The target is an NAD-dependent protein deacylase from Gammaproteobacteria, an enzyme that removes acyl groups from lysine side chains. Its site combines loops and helices, with aromatic and aliphatic side chains, exposed backbone and scattered charges. The structures and binding effects described here may be plausible, but all are computed and none is measured.

Target sequence: MSDNLKSSQLTDKQVESLARALEQAQHIVVMTGAGVSADSGIDTFRGKQNSLWAKYDPVTLASPEGFAKDPETVWQWYQWRRQQIEQATPNATHNMLAKLAERFSLSLITQNVDGLHHRAGSQQVAELHGNITVNRCNGECCDYQSANADSSAELSLCPQCKEHYLRPGVVWFGESLDENVLSYAEQAAQKADLFLSVGTSSQVYPAAGFAHIAKSHGATLIEINPQATALTSGVDLAIAQPAAKVFSALKRQ

Starting binder, a 91-residue minibinder: MLDEEEQLKLAAKRVVKILKENEGLDVSEEDLEVLGKKSSPGKKDTFTFYFEFSDRIVYVTISSSGNYRMMFGNNGDELWELMFDFILNNF

Predicted starting complex, target first:
């Protein structure tokens, strides 16, 4: 559309439309993805990041096979990644979503593992892909998990079972998602009358499917992402801007 | 519980359903080429299946209970690029 030739700028109409949708909604669901973490500077490994780890292919670092083959290297990569996340701070998106949850019925679902929503004060966050700040037992039959207290600590055995290494509490490539987290997210999407898809390319399922569930149950669907995605043609409003910029502007309302 | 053959069939059905419903494509399970499968250490009831349809790779991890995760690649993406983008976008 010709009016979109200026779409690099966030318009007052877009911010006002988002604000009205939030005020009118009874049940808000927000799905966040990597674009929200990127606004806090976490998406730095593509660029001029530490070349020490550039030699490892990502599957090696984020799969059960990679961990089984070289658990020490994988552990040290996650310790390094945790240190990077510790240097990051929540951005306007994280902060505003925490504030909105104090005022509105808001269910927050995230693909991100960095824990920044919790650091911003969000309480009930459905973490579809787990949480990097958590350690859990690598054994299938052990339910031990705990917060990672020291991002410089060496690889160690699970203190509960004493048979399997501790591992990062994320969902690796080749692992399935937690049934309870999925059930919560699905039920939230079914009840939503407003669904915000924020900072995600909508290529990963079932995460991307929750927007479609919400739409099919009558929700207004708003996308906030700097680029078009697989979801864009189906939304009621697309705001082609970085999420932090949009939520900064919303905060001033 | 689903066996491996049932998991493959369900994975293919999920890919087709998403392509039809979310992308509006007229596709069937026959349009998917199975490129391969993998199992993971310690995950005896979970398989990862790789499909190709047109010029896109789709990765589907699915358990014997039917729980799953999949990622659609862009046109022309190789499997390593799809998995690299997944790591970038999630970890």
């Amino acid at each position: 559309m010709s009016d979109n030739l200026k779409s690099s700028q966030l318009t007052d109409k877009q911010v006002e439309s988002l604000a009205r949708a939030l005020e009118q909604a009874q049940h808000i669901v927000v799905m966040t993805g990597a674009g929200v973490s990127a606004d806090s500077g976490i998406d730095t490994f593509r660029g001029k990041q530490n070349s020490l780890w550039a030699k490892y292919d990502p599957v090696t670092l984020a799969s059960p096979e990679g961990f089984a083959k070289d658990p020490e290297t994988v552990w040290q990569w996650y310790q390094w990644r945790r240190q990077q996340i510790e240097q990051a701070t929540p951005n306007a998106t994280h902060n505003m979503l925490a504030k909105l949850a104090e005022r509105f019925s808001l269910s927050l679902i995230t693909q991100n593992v960095d824990g920044l929503h919790h650091r911003a004060g969000s309480q009930q966050v459905a973490e579809l892909h787990g949480n990097i700040t958590v350690n859990r037992c690598n054994g299938e039959c052990c339910d031990y998990q705990s917060a990672n207290a020291d991002s410089s600590a060496e690889l160690s055995l699970c203190p509960q079972c004493k048979e399997h290494y501790l591992r990062p509490g994320v969902v690796w490539f080749g692992e399935s998602l937690d049934e309870n987290v999925l059930s919560y997210a699905e039920q939230a999407a079914q009840k939503a009358d407003l669904f915000l898809s924020v900072g995600t390319s909508s290529q990963v399922y079932p995460a991307a499917g929750f927007a479609h569930i919400a739409k099919s149950h009558g929700a207004t669907l708003i996308e906030i992402n700097p680029q078009a995605t697989a979801l864009t043609s189906g939304v009621d409003l697309a705001i082609a801007q970085p999420a932090a910029k949009v939520f900064s502007a919303l905060k001033r309302q | 519980m689903l066996d491996e053959e049932e998991q493959l069939k369900l994975a293919a059905k999920r890919v087709v359903k998403i392509l039809k419903e979310n992308e509006g494509l007229d596709v069937s399970e026959e349009d998917l080429e199975v490129l391969g499968k993998k199992s993971s250490p310690g995950k005896k009831d979970t398989f990862t299946f790789y499909f190709e349809f047109s010029d896109r790779i789709v990765y589907v991890t699915i358990s014997s209970s039917g729980n799953y995760r999949m990622m659609f690649g862009n046109n022309g993406d190789e499997l390593w690029e799809l998995m690299f983008d997944f790591i970038l976008n999630n970890f």

The binder meets the target mainly through its fourth strand and second helix. Each design is made from the incumbent, the best design so far, and compared with it.

Design 1 combines S40Q, F72Y and N90A, and scores far below the starting binder. Originally, Ser40 hydrogen-bonds to target Glu65, Asn90 hydrogen-bonds to target His129, and Phe72 rests on target Tyr205 while pairing its backbone with target Gln203. Alanine cannot make the His129 bond, and the other two mutations add bulk. The variant has no reliable docked structure, however, and the cause cannot be assigned.

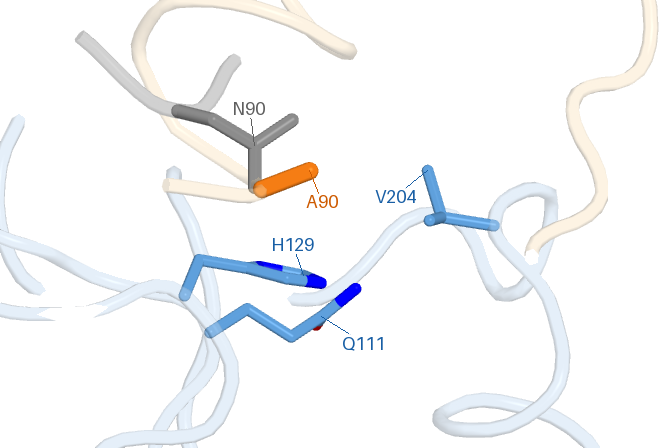
N90A near target Gln111, His129 and Val204, with the old side chain gray, the new one orange and target residues blue. Here and below, any dashes link polar atoms that lie close in one sampled model; some don't hold up in repeat predictions, and the text doesn't count them.

Design 2, with E23W and T61N, outperforms the start in silico. In the first helix, Glu23 has no lasting contact, whereas tryptophan reaches target Ala230. In the third strand, Thr61 lies against target Gly174 and Glu175, and asparagine adds a hydrogen bond to the Gly174 backbone. Either the nonpolar contact or the amide's bond could explain the gain. Both mutations are kept.

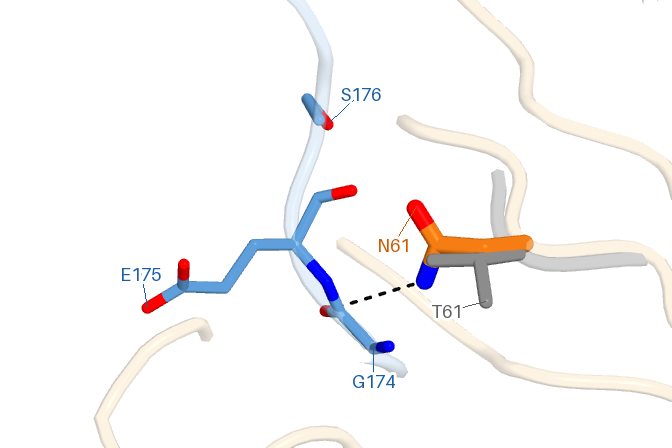
T61N beside target Gly174, Glu175 and Ser176.

Design 3 introduces I87A and F91V, and predicted binding is stronger. Ile87, in the second helix, touches target Pro58, Ala62 and Phe173; alanine retains only Pro58. The terminal Phe91 sits among target residues including Trp77, Tyr78 and Val113, while valine lies against target Gln111 and Val204 instead. The binder shifts, losing some backbone hydrogen bonds but bringing its Trp80 to target Pro58 and its Glu78 to target Gln203. Smaller side chains may let the helix seat better. This design becomes the incumbent.

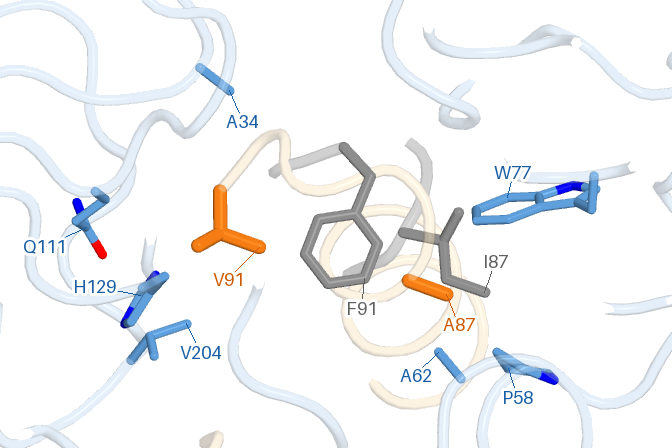
F91V and I87A, with the old binder laid onto the new pose, near target Pro58, Ala62, Trp77, Gln111 and Val204.

Design 4 carries F84K and F86K, and is strongly disfavored by the calculation. In the incumbent's second helix, Phe84 nestles against target Phe45, Trp53, Ala54 and Pro58, and Phe86 against target His129 and Phe173. Lys84 finds no stable partner, Lys86 touches only target Val59, and the binder moves. Charged, flexible chains are probably poor substitutes for rings on these largely nonpolar surfaces. The phenylalanines stay.

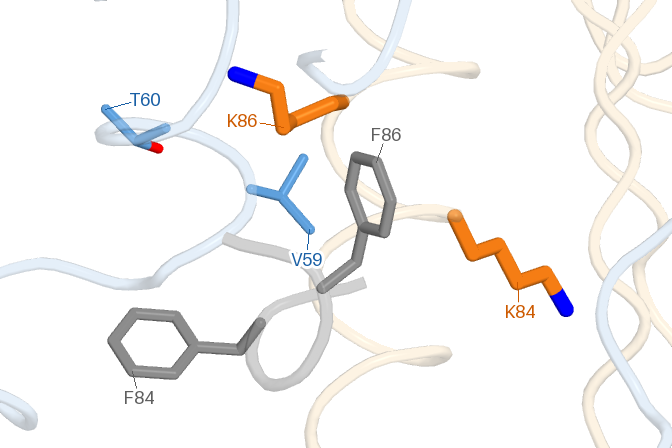
F84K and F86K near target Val59 and Thr60, with the old binder laid onto the new pose.

Design 5 makes the single mutation R69W and scores above the incumbent. Arg69, in the fourth strand, contacts only target Leu177. Tryptophan spans target Val171, Phe173 and Leu177 and hydrogen-bonds to the backbone of target Glu175. An indole offers a broad nonpolar face and one hydrogen-bond donor, which appears to suit a hydrophobic patch bordered by exposed backbone. Trp69 is carried forward.

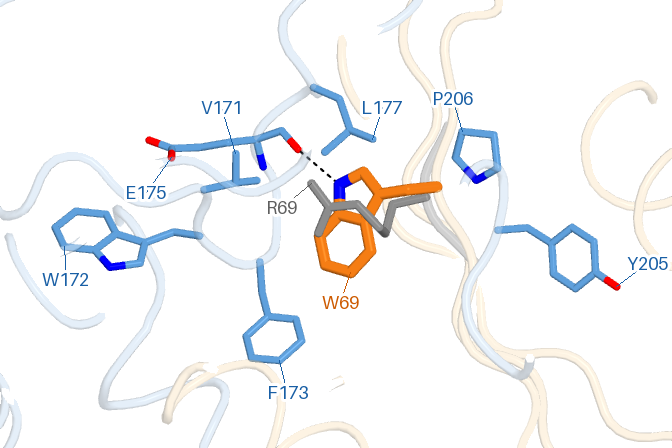
R69W among target Val171, Phe173, Glu175 and Leu177.

With S65R, N67R and D85A, design 6 underperforms badly in silico. Ser65 and Asn67 only graze target Glu179, while Asp85 lies against target Thr44 and forms a salt bridge with target Arg46. Alanine cannot keep that bridge, and the arginines need more room. No dependable pose emerges to distinguish these explanations, and the incumbent stands.

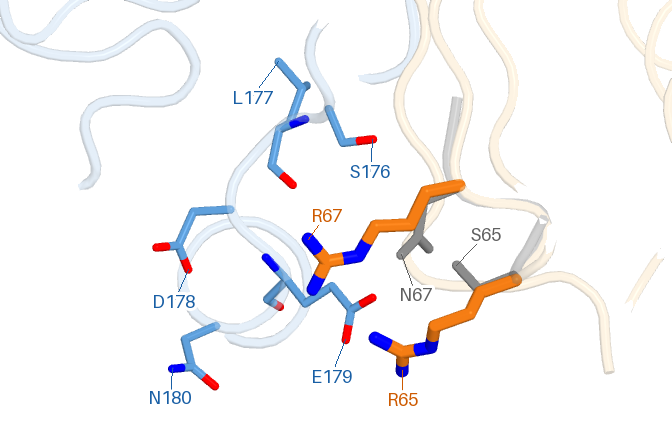
N67R and S65R, laid onto the earlier pose, near target Ser176, Leu177 and Glu179.

Design 7 pairs E78I with E81N, and predicted binding is weaker. In the second helix, Glu78 hydrogen-bonds to target Gln203 and Glu81 forms a salt bridge with target Arg46. Their replacements hardly reach those partners. Isoleucine has no polar group and asparagine is shorter and uncharged, so the lost polar contacts are a likely cause. Both glutamates are retained.

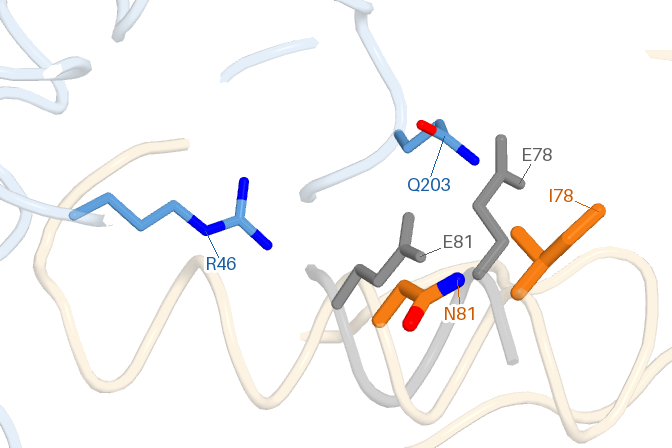
E81N and E78I beside target Arg46 and Gln203.

Design 8 brings together N22V, S40Y and N90E, and is favored by the calculation. Val22 gives up the asparagine's hydrogen bonds to target Tyr205 and His212, but keeps contact with His212 and adds target Ala230. Where Ser40 merely brushes target Gly174, tyrosine covers both it and Phe173. Asn90 touches target Ala34; glutamate also reaches target Asn112 and hydrogen-bonds to target Ser37, although it approaches the like charge of target Asp114. The added contacts may outweigh that repulsion, but no mutation can be credited individually. All three enter the incumbent.

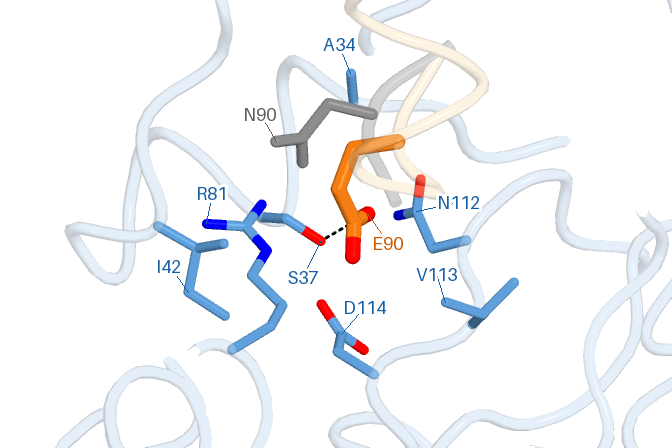
N90E among target Ala34, Ser37, Asn112 and Asp114.

Design 9 contains N67R and M83R, and scores far below this incumbent. Asn67 now lies against target Ser176 and hydrogen-bonds to target Glu179 and the Leu177 backbone, while Met83 rests on target Phe173. Arginine may be too long for the first setting or too polar for the second. The variant cannot be placed with confidence and is discarded.

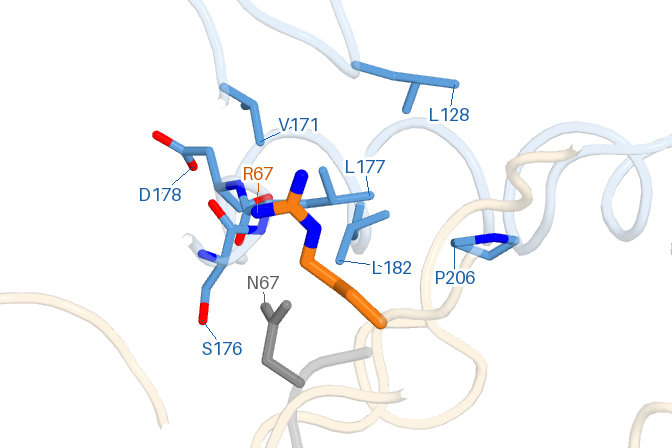
N67R, laid onto the earlier pose, near target Ser176, Leu177 and Asp178.

Design 10, Y68F, scores about level with the incumbent. Tyr68, in the fourth strand, lies against target Tyr205 and Pro206, whereas phenylalanine makes only glancing contact with target Leu177 and Pro206. The hydroxyl seems dispensable, and new contacts elsewhere, such as binder Leu88 with target Trp53, may offset the looser fit. Tyrosine stays.

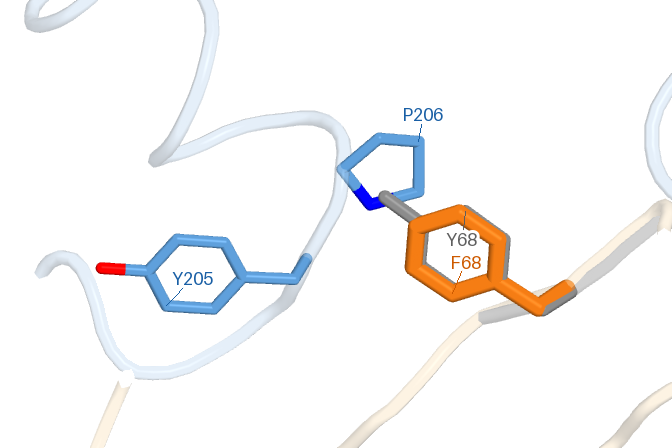
Y68F beside target Tyr205 and Pro206.

For design 11, with N67R and G73A, predicted binding is much weaker, and no credible pose is found. Arginine again replaces the hydrogen-bonding Asn67, and alanine adds a methyl group where Gly73 skims target Gln203. Every design containing N67R has fared very poorly, which casts suspicion on it, although it always has company. Neither mutation is adopted.

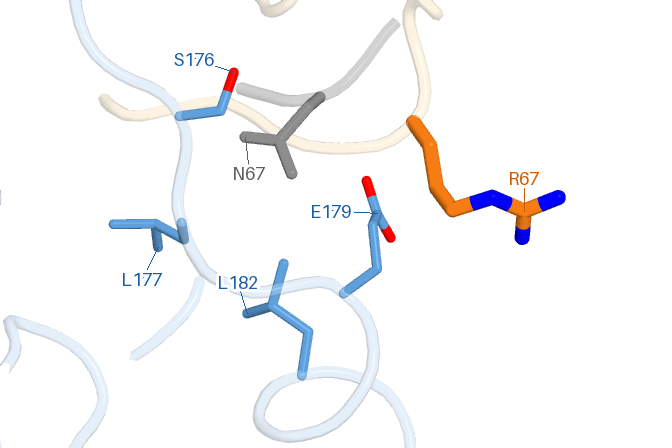
N67R, laid onto the earlier pose, near target Ser176, Leu177, Glu179 and Leu182.

Design 12 tests S65R alone, and the calculation shows no real preference. Ser65, in a loop, has no persistent contact, while arginine forms a salt bridge with target Glu179. Exposed ion pairs often gain little over hydration, and binder Trp80 also loses contact with target Phae45 and Pro58. Serine is retained, but the result suggests that S65R was not the main problem in design 6.

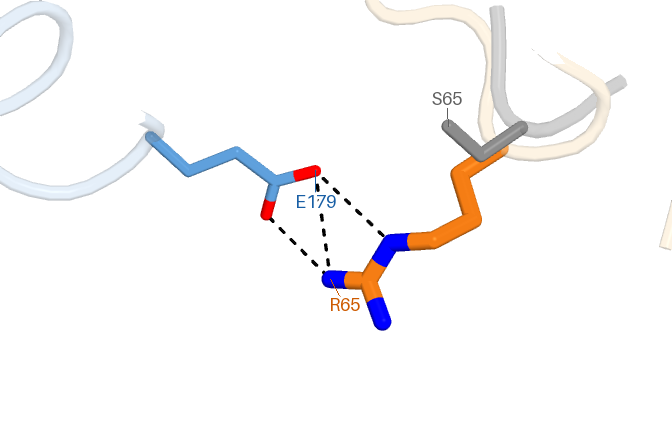
S65R beside target Glu179.

Design 13 combines G42N, M70I and M83R, and underperforms by a wide margin in silico. Gly42 only just meets target Glu140, while Met70 both pairs its backbone with target Tyr205 and leans against it. Replacing glycine could strain the loop, a branched side chain could disturb the pairing, and arginine puts charge where Met83 meets target Phe173. Without a trustworthy pose these remain conjectures, and the incumbent is unchanged.

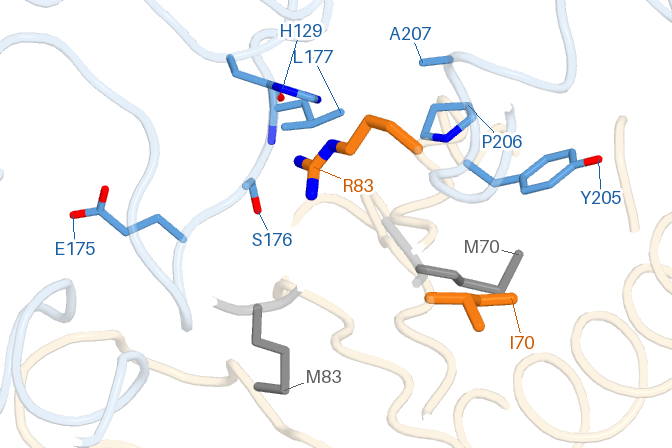
M83R and M70I, laid onto the earlier pose, near target His129, Leu177, Tyr205 and Pro206.

Design 14, with S63D and M83R, is heavily disfavored by the calculation and is not kept. Ser63, in the third strand, lightly touches target Ser176, and Met83 contacts target Phe173. Both become charged, and no convincing complex results. M83R is common to three such outcomes, suggesting that this position needs a nonpolar side chain, though it is never tested alone.

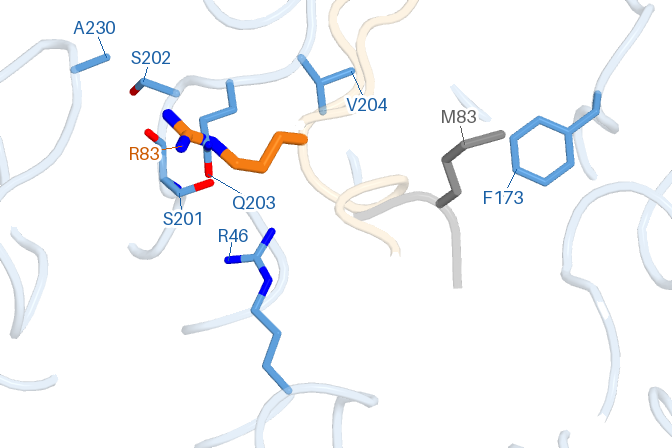
M83R, laid onto the earlier pose, near target Arg46, Phe173, Gln203 and Val204.

The best design overall is design 8, which carries N22V, E23W, S40Y, T61N, R69W, I87A, N90E and F91V. It scores far above the start, and its interface is predicted with confidence.

Final binder: MLDEEEQLKLAAKRVVKILKEVWGLDVSEEDLEVLGKKSYPGKKDTFTFYFEFSDRIVYVNISSSGNYWMMFGNNGDELWELMFDFALNEV

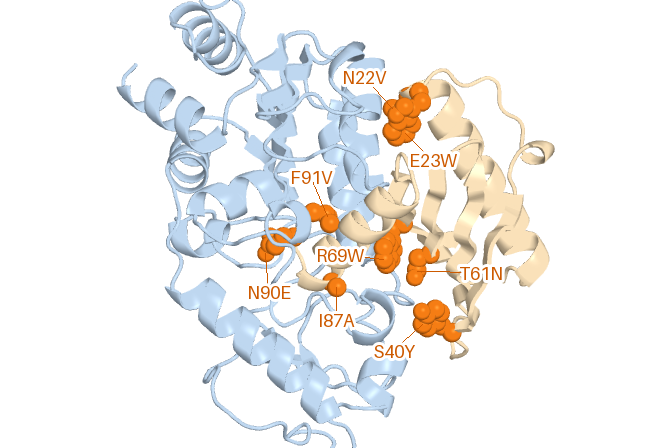
The final complex, with the target pale blue, the binder pale orange and side chains that differ from the start as orange spheres.

The predictions favor a binder that covers the target's hydrophobic patches. The clearest case is tryptophan at binder position 69, against target Val171, Phe173 and Leu177, with Tyr40, Met83 and Phe86 also gathered around target Phe173. Binder Trp80 and Phe84 cover target Phe45 and Pro58, and the backbone at binder positions 70 and 72 pairs with target Tyr205 and Gln203. Mutations tested only in groups point to nonpolar residues at 22 and 23, smaller ones at 87 and 91, and glutamate at 90.

Among the binder's polar residues, the calculation favors keeping Asn61 and Asn67 along the target's 174–179 loop, Glu78 by target Gln203, and acidic groups at 81 and 85 near target Arg46. It disfavors lysines replacing the pair of rings at 84 and 86, and every combination containing arginine at 67 or 83. An extra salt bridge from position 65 brings no predicted advantage.